# Nanobody design against a YCII-related protein

This site asks a binder to grip a surface crowded with charge. Arginines, lysine and glutamates project from its helices, and a binder must accommodate them while reaching the nonpolar side chains between them and a neighboring loop rich in proline. The target is a YCII-related domain-containing protein from Actinomycetes, and the binder is a nanobody.

Target sequence: MATFAVTYTYSDATTAGRDEHRPRHVEFLKSVFEEGLLVKSGPFGPEEAPGALLIIKGENKVEVETLMNRDPFHQNNLIDQREIRQWNIFFGADQN

Starting nanobody: EVQLQASGGGLVQAGGSLRLSCAASGSNSYILNAAWYRQSPGKERELVAKSVGKKTDYADSVKGRFTISNDAAKNTVDLQMNSLKPEDTAVYYCNALVLVYVGDYGTRRNVWGQGTQVTVSS

Backbone model:
């Protein structure tokens, strides 16, 4: 399996929608984590533009796209820009 | 400010059951990992049950009798205690890793609940 860096960029126009859907979003992420496919994730810090980073395992980009399309934030058009890029770990590869 | 509220304690006869519940306060707080501990008089606080993802661990003394469960919809972590024995008498505490959001920004907090007394009579 390869590792993918998934980044979300949020618009302020959809903050209320994300507040409404966050319980199901967290539930989705928990399920992906329990499947062993979510390595790490979290929102960016308060000095950054709002968004998130998720480190996801998958066989290829299409598989990761299909998985991440299940995110309620995606399903409800609450993400301004989503980028999915294969990420080759140089340091820290032996750590989970 | 996030708080955990533990409830469900009480007095019960040996062989009986109780269900403890631990709830996170606040509309933007989410329990990720949780544990139940207990403390009997004169003893140190001990781990009873722990839930991290799908993994659960139990103290040997409660295996097969206690079940920890996470309810994402209610934002609670419960401890079902069956076949209670007098030696289960203790103050029970929940501890959880909680995500707390303010808008699109979040933080992680490790939080303890207030204790709830469980007393099992002979």
């Amino acid at each position: 399996m390869a590792t993918f860096a998934v980044t979300y960029t949020y618009s302020d126009a959809t903050t209320a929608g994300r507040d409404e859907h966050r319980p199901r979003h967290v539930e989705f992420l928990k399920s992906v984590f329990e499947e062993g496919l979510l390595v790490k994730s979290g929102p960016f810090g308060p000095e950054e533009a709002p968004g998130a980073l998720l480190i996801i395992k998958g066989e290829n980009k299409v598989e990761v796209e299909t998985l991440m399309n299940r995110d309620p934030f995606h399903q409800n058009n609450l993400i301004d820009q989503r980028e999915i890029r294969q990420w080759n770990i140089f340091f820290g590869a032996d750590q989970n | 400010e996030v708080q955990l509220q533990a409830s469900g304690g009480g007095l019960v006869q040996a062989g009986g059951s109780l269900r403890l519940s631990c709830a996170a306060s606040g509309s933007n707080s989410y329990i990720l990992n949780a544990a139940w501990y207990r403390q009997s008089p004169g003893k140190e606080r001990e781990l009873v049950a722990k839930s991290v993802g799908k993994k659960t661990d139990y103290a040997d003394s409660v295996k097969g009798r206690f079940t920890i469960s996470n309810d994402a919809a209610k934002n609670t972590v419960d401890l079902q205690m069956n076949s209670l024995k007098p030696e289960d008498t203790a103050v029970y505490y929940c501890n959880a890793l909680v995500l707390v959001y303010v808008g699109d920004y979040g933080t992680r907090r490790n939080v303890w609940g207030q204790g709830t007394q469980v007393t099992v009579s002979s």

All structures and binding outcomes here are computed predictions, not measurements. Numbering runs sequentially along each chain and follows no antibody scheme. Substitutions are always in the binder, and each variant is compared with the parent sequence, the best design up to that point.

## 1. L32A, V52F, K54N

In CDR1, L32 grazes target K30. In CDR2, V52 has no consistent partner and K54 rests on target E34. Bottom line on these substitutions: improved predicted binding, and the variant becomes the parent sequence.

A32 brushes target F33, F52 packs against target F33 and N96, and N54 lies on target E35 and G36. Binder framework residues N70 and A72 join the interface, and binder Y101 reaches target V26. Pairing two aromatic rings plausibly helps, but no substitution can be credited individually.

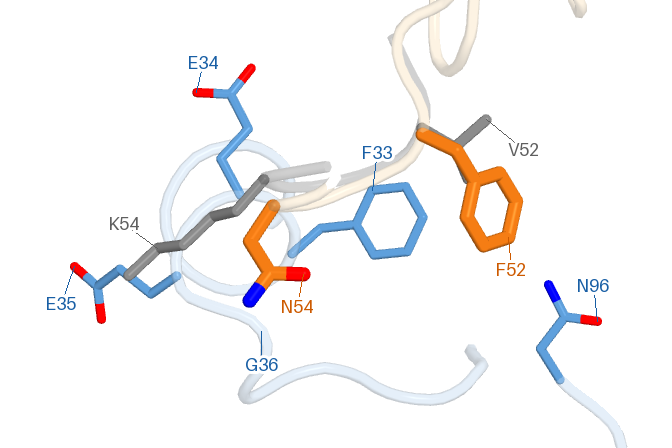
K54N and V52F near target F33, E34, E35 and G36, with the old binder laid onto the new pose; old side chains are gray, new ones orange and target residues blue. Only one of the repeated predictions is pictured each time, with dashes for its possible hydrogen bonds; the description keeps to bonds found in a majority of the models.

## 2. Y101E, D104S, Y105W

All three lie in CDR3. Y101 covers target R22 and V26, D104 forms salt bridges with target R18 and R22, and Y105 lies along the target's proline-rich loop. The variant is predicted to bind far less tightly than the parent sequence.

No reliable pose emerges. Losing aromatic packing and charge pairing together probably strips the loop of its hold.

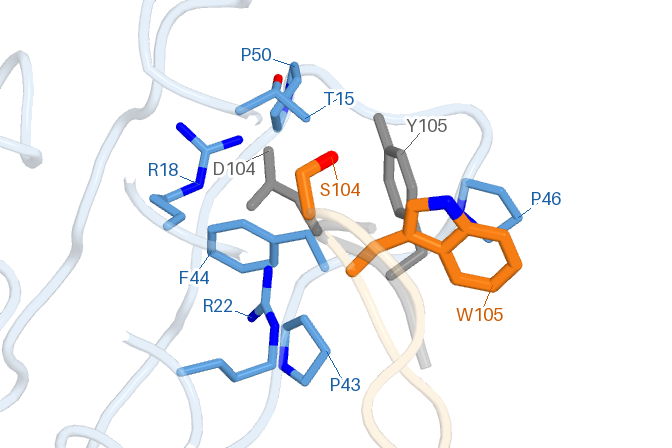
D104S and Y105W near target R18, R22, P46 and P50.

## 3. N54H

N54 sits against target E35 and G36, where a helix ends. It would seem that N54H leaves predicted affinity lower.

H54 contacts target E34 instead. Binder Y30 picks up target R22, while binder Y101 loses target V26. The ring may fit the helix end less well than the smaller amide, shifting the binder.

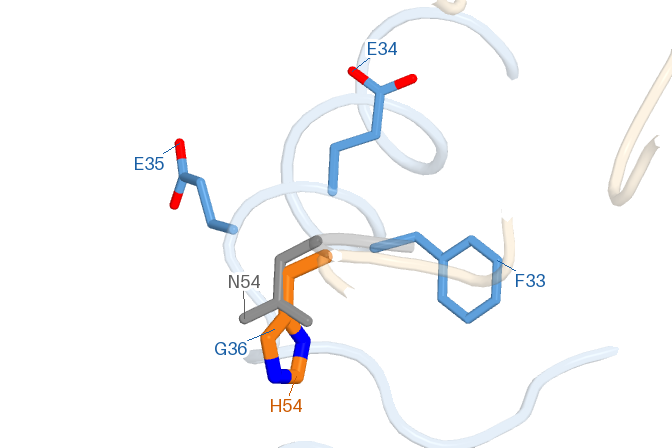
N54H beside target F33, E34, E35 and G36.

## 4. Y101D

The Y101 ring rests on target R22 and V26. The Y101D substitution severely compromises predicted affinity.

D101 gains a salt bridge to target R22 but leaves V26. Binder D104 loses its hydrogen bond to target T15 and its packing on R18, and binder A72 leaves target E27. An exposed ion pair apparently cannot replace the ring's broad contact, and a second carboxylate may compete with D104.

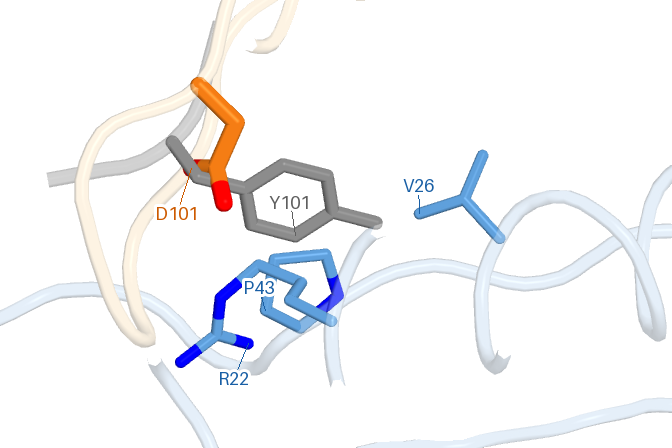
Y101D with target R22, V26 and P43.

## 5. D104L

Besides its salt bridges, D104 packs against target Y10, R18 and P50 and hydrogen-bonds to T15. Bottom line on D104L: much poorer predicted binding.

The binder can no longer be placed with confidence. Leucine is similar in shape to aspartate but has neither charge nor hydrogen-bonding groups, so polar pairing with the arginines is probably what this position supplies.

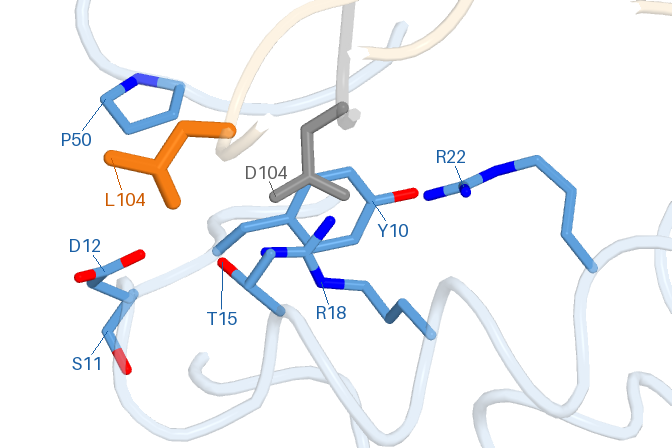
D104L among target Y10, T15, R18, R22 and P50.

## 6. I31L, N54F, D104Y

I31 in CDR1 makes a backbone hydrogen bond to target K30, N54 meets the helix end, and D104 pairs with the target arginines. The modelled complex is far weaker than that of the parent sequence.

The pose is uncertain. Removing the D104 carboxylate could suffice, given variant 5, although the other substitutions may contribute.

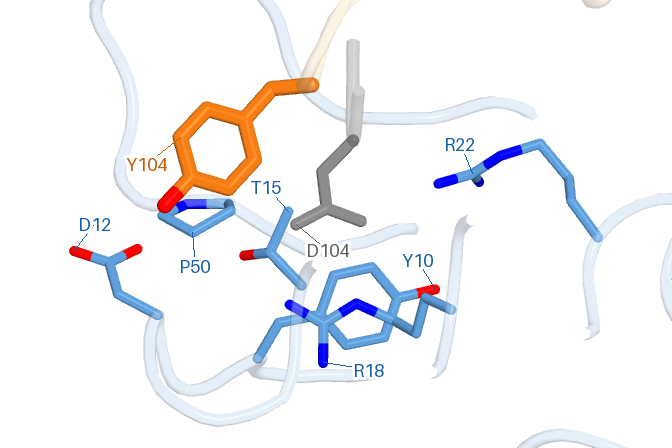
D104Y near target Y10, R18 and R22, with the variant laid onto the earlier design's pose.

## 7. G53D, Y101E, Y105D

G53 in CDR2 lightly touches target F33 and E34. Y101 covers target R22 and V26, while Y105 packs on target G45, P46 and P50 and hydrogen-bonds to the E48 backbone. These substitutions appear to leave predicted affinity far lower.

No dependable pose results. Both rings are gone, and new acids near target E34 and E48 may add repulsion.

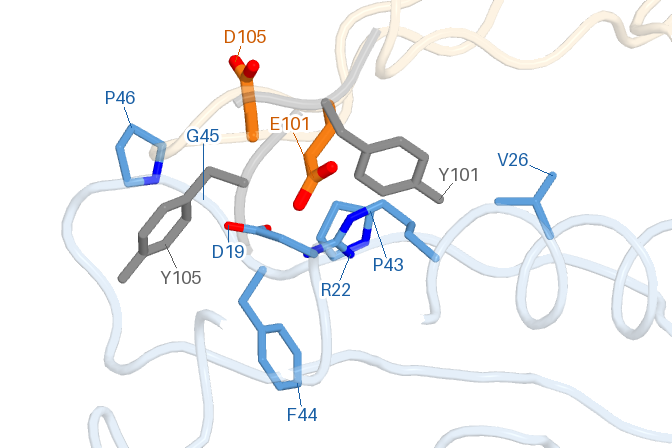
Y105D and Y101E near target R22, V26, G45 and P46, with the variant laid onto the earlier design's pose.

## 8. N33H

Binder N33, in CDR1, only skims target F33. The N33H substitution boosts predicted affinity and is carried forward.

H33 has no persistent target contact in this model, and binder D104 loses its hydrogen bond to target T15. The contacts do not explain the gain.

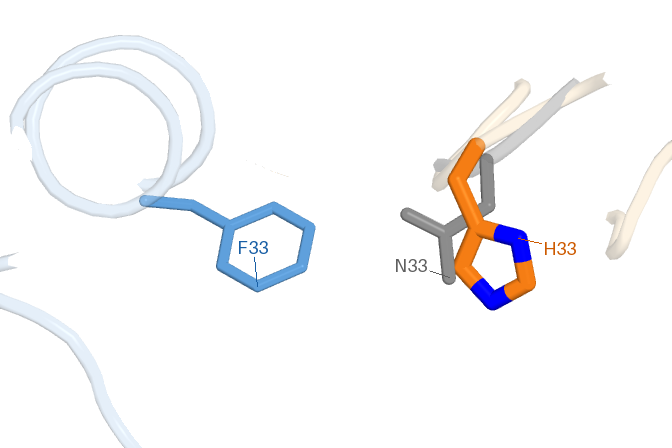
N33H beside target F33.

## 9. N54R, T56I, D57T

In the current parent sequence, N54 touches target G36, while T56 and D57 have no steady partners. Bottom line on these CDR2 substitutions: poorer predicted binding.

R54 spreads over target E34, E35 and G36 and hydrogen-bonds to the E35 backbone, but forms no salt bridge. I56 and T57 remain unengaged, and binder D104 regains target T15. The added contacts leave the decline unexplained, and any of the three substitutions could be responsible.

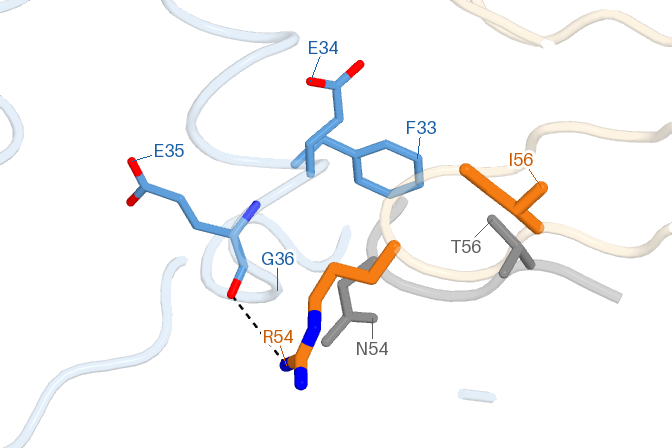
N54R and T56I near target E34, E35 and G36.

## 10. Y105N

Y105 spans target G45, P46 and P50 and hydrogen-bonds to the E48 backbone. The Y105N complex is predicted to be less tight than that of the parent sequence.

N105 retains only target P46, and binder D104 loses target P50. Prolines pack well against aromatic faces, and asparagine is probably too short to cover this loop and reach its backbone.

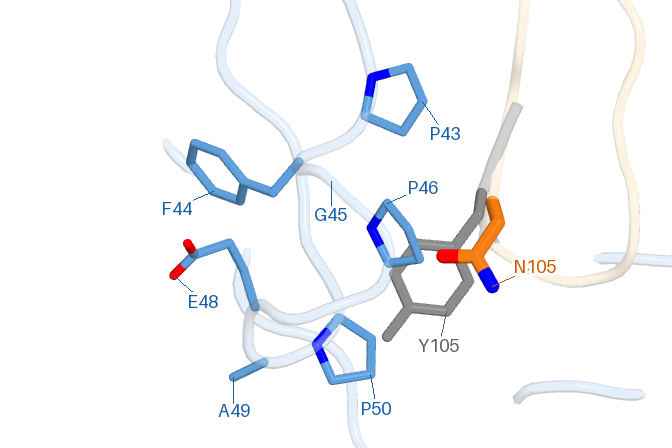
Y105N along the target loop containing G45, P46, E48 and P50.

## 11. F52V, G53F, N54S

F52 packs on target F33, G53 brushes target F33 and E34, and N54 touches target G36. It would seem that these substitutions leave predicted affinity much lower.

V52 disengages, F53 packs on target K30 and F33, and S54 moves to target E34. Binder N70 and A72 lose their target contacts, despite small gains in CDR3. Moving the ring one position along may wedge the framework away from the helix.

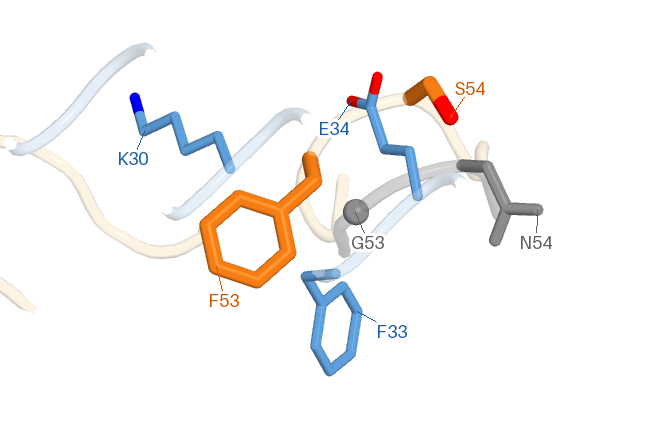
N54S and G53F near target K30, F33 and E34, with the old binder laid onto the new pose.

## 12. Y101W, G103K

Y101 covers target R22 and V26, and the G103 backbone hydrogen-bonds to R22. The pair sharply compromises predicted affinity.

W101 keeps target R22 but loses V26. K103 preserves the backbone bond and touches target T15. Farther away, binder N70 loses target E34 and binder A72 loses target K30. Extra bulk may tilt the binder, or lysine may be unwelcome beside the arginines; the effects cannot be separated.

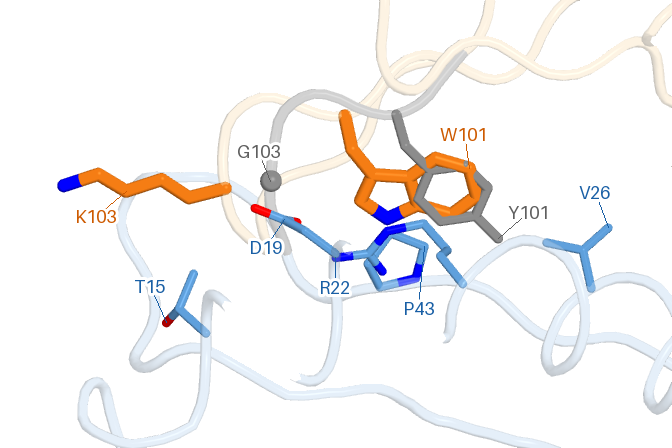
Y101W and G103K near target T15, R22 and V26.

## 13. Y101Q, Y105K

These tyrosines face the target's helix at R22 and V26 and its proline-rich loop, respectively. Bottom line on this pair: far poorer predicted binding.

The variant has no convincing pose. Flexible polar chains probably cannot reproduce the flat packing of the rings, consistent with variants 4 and 10.

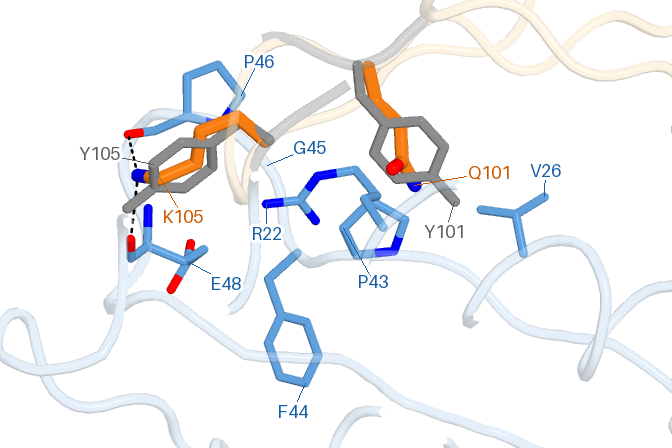
Y105K and Y101Q near target R22, V26, P46 and E48.

## 14. A32G, G53N, G103A

A32 and G53 both graze target F33, and G103 bonds through its backbone to target R22. The variant is expected to bind less tightly than the parent sequence.

G32 loses contact, N53 brushes target F33 and N96, and A103 skims target T15 without the R22 bond. Binder N54 shifts to target F33, binder F52 leaves it, and binder N70 loses target E34. The original glycines may allow backbone shapes or close approaches that side chains hinder.

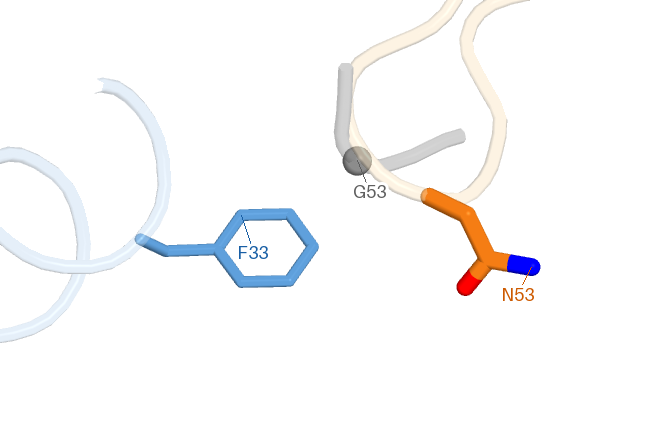
G53N beside target F33, with the old binder laid onto the new pose.

## 15. N28G, A34G

Neither binder N28 nor binder A34, both in CDR1, touches the target consistently. These substitutions appear to leave predicted affinity higher, and both enter the parent sequence.

Neither glycine makes a steady contact, and binder N70 loses a hydrogen bond to target K30. The contacts offer no explanation, though added backbone freedom might help CDR1 settle.

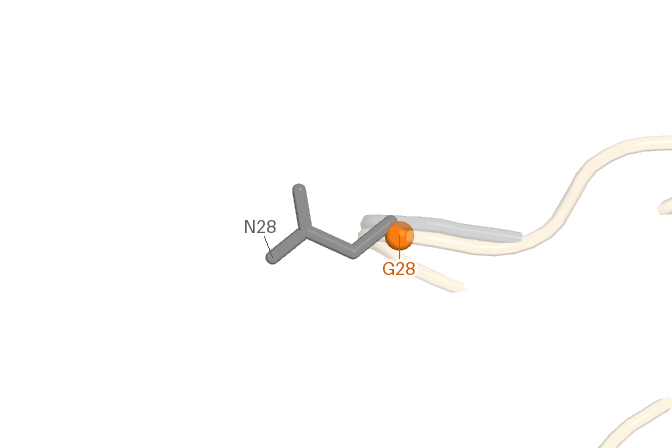
N28G, with no target residue close enough to be drawn.

## 16. Y30F, G53R, Y105N

Y30 in CDR1 packs on target P23 and V26, G53 skims target F33 and E34, and Y105 covers the proline-rich loop. The combination compromises predicted affinity.

F30 keeps both partners and adds target R22. R53 packs on target F33 and hydrogen-bonds to the backbone of G36 and L38, while binder H33 and N54 lose their contacts. N105 again holds only target P46. Since Y105N is unfavorable alone, it may account for the decline.

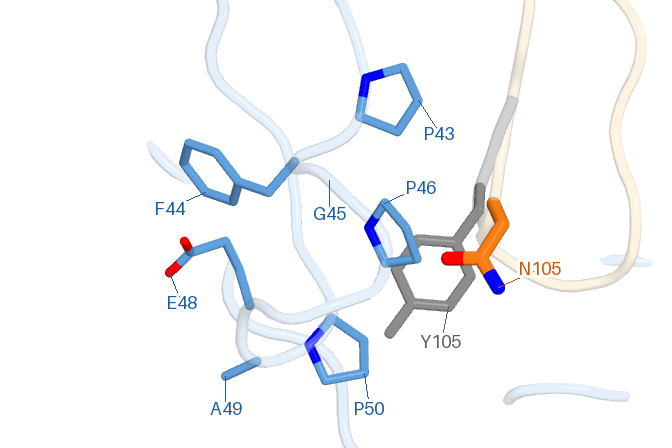
Y105N beside target G45, P46, E48 and P50.

## 17. I31Y, G106E

The I31 backbone bonds to target K30, and G106 in CDR3 lightly touches target P43. Bottom line on these substitutions: much poorer predicted binding.

No trustworthy pose is found. Either larger side chain could crowd the interface or distort its loop.

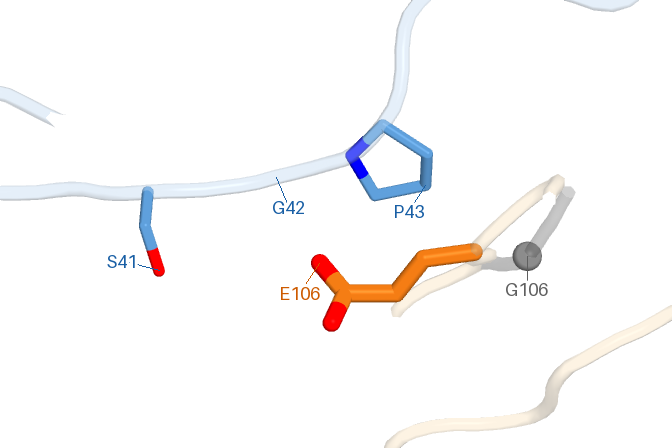
G106E near target S41, G42 and P43.

## 18. Y30L

Binder Y30 lies across target P23 and V26. The Y30L variant is predicted to bind far less tightly than the parent sequence.

L30 touches target R22 and P23 but misses V26. Binder A32 gains a backbone bond to target K30, while binder N54 and N70 lose their hold on the helix end. Hydrophobicity alone seems insufficient, and the ring may help set the binder's angle.

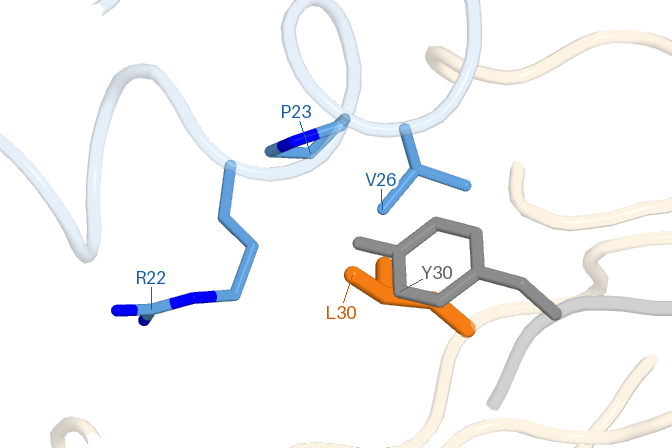
Y30L with target R22, P23 and V26.

## The resulting design

Variant 15 is the best overall, carrying N28G, L32A, N33H, A34G, V52F and K54N. Its modelled interface is confident, and its predicted binding is far better than that of the starting nanobody.

Final sequence: EVQLQASGGGLVQAGGSLRLSCAASGSGSYIAHGAWYRQSPGKERELVAKSFGNKTDYADSVKGRFTISNDAAKNTVDLQMNSLKPEDTAVYYCNALVLVYVGDYGTRRNVWGQGTQVTVSS

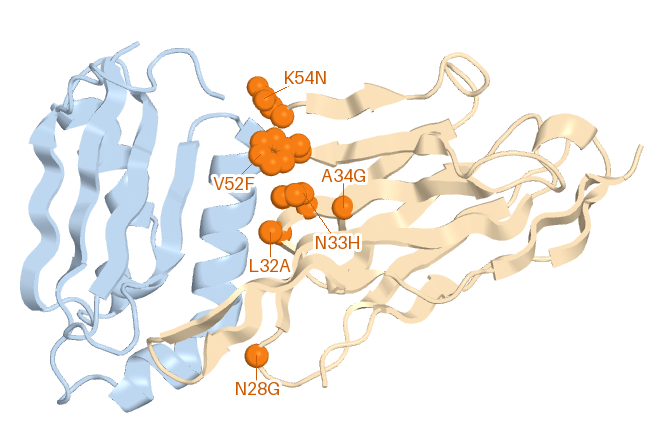
The final complex, with the target pale blue, the binder pale orange and side chains that differ from the start as orange spheres.

## What this target wants

The predictions favor a CDR3 with aspartate at 104 pairing with target R18 and R22, tyrosine at 101 over target R22 and V26, and tyrosine at 105 along the proline-rich loop. Binder position 30 appears to need an aromatic ring over target P23 and V26.

At the helix end, the favored design sets binder F52 and H33 against target F33 and a compact, neutral N54 against target E35 and G36. Binder I31, N70 and A72 secure target K30 and E34.

The models argue against removing the charge at 104 or trading the tyrosines for polar or aliphatic side chains, even to gain a salt bridge. Binder glycines 53, 103 and 106 are best kept small, although they were only changed in combination. Further substitutions look most promising in CDR1 and CDR2, at positions with little direct contact, where the predicted gains have come.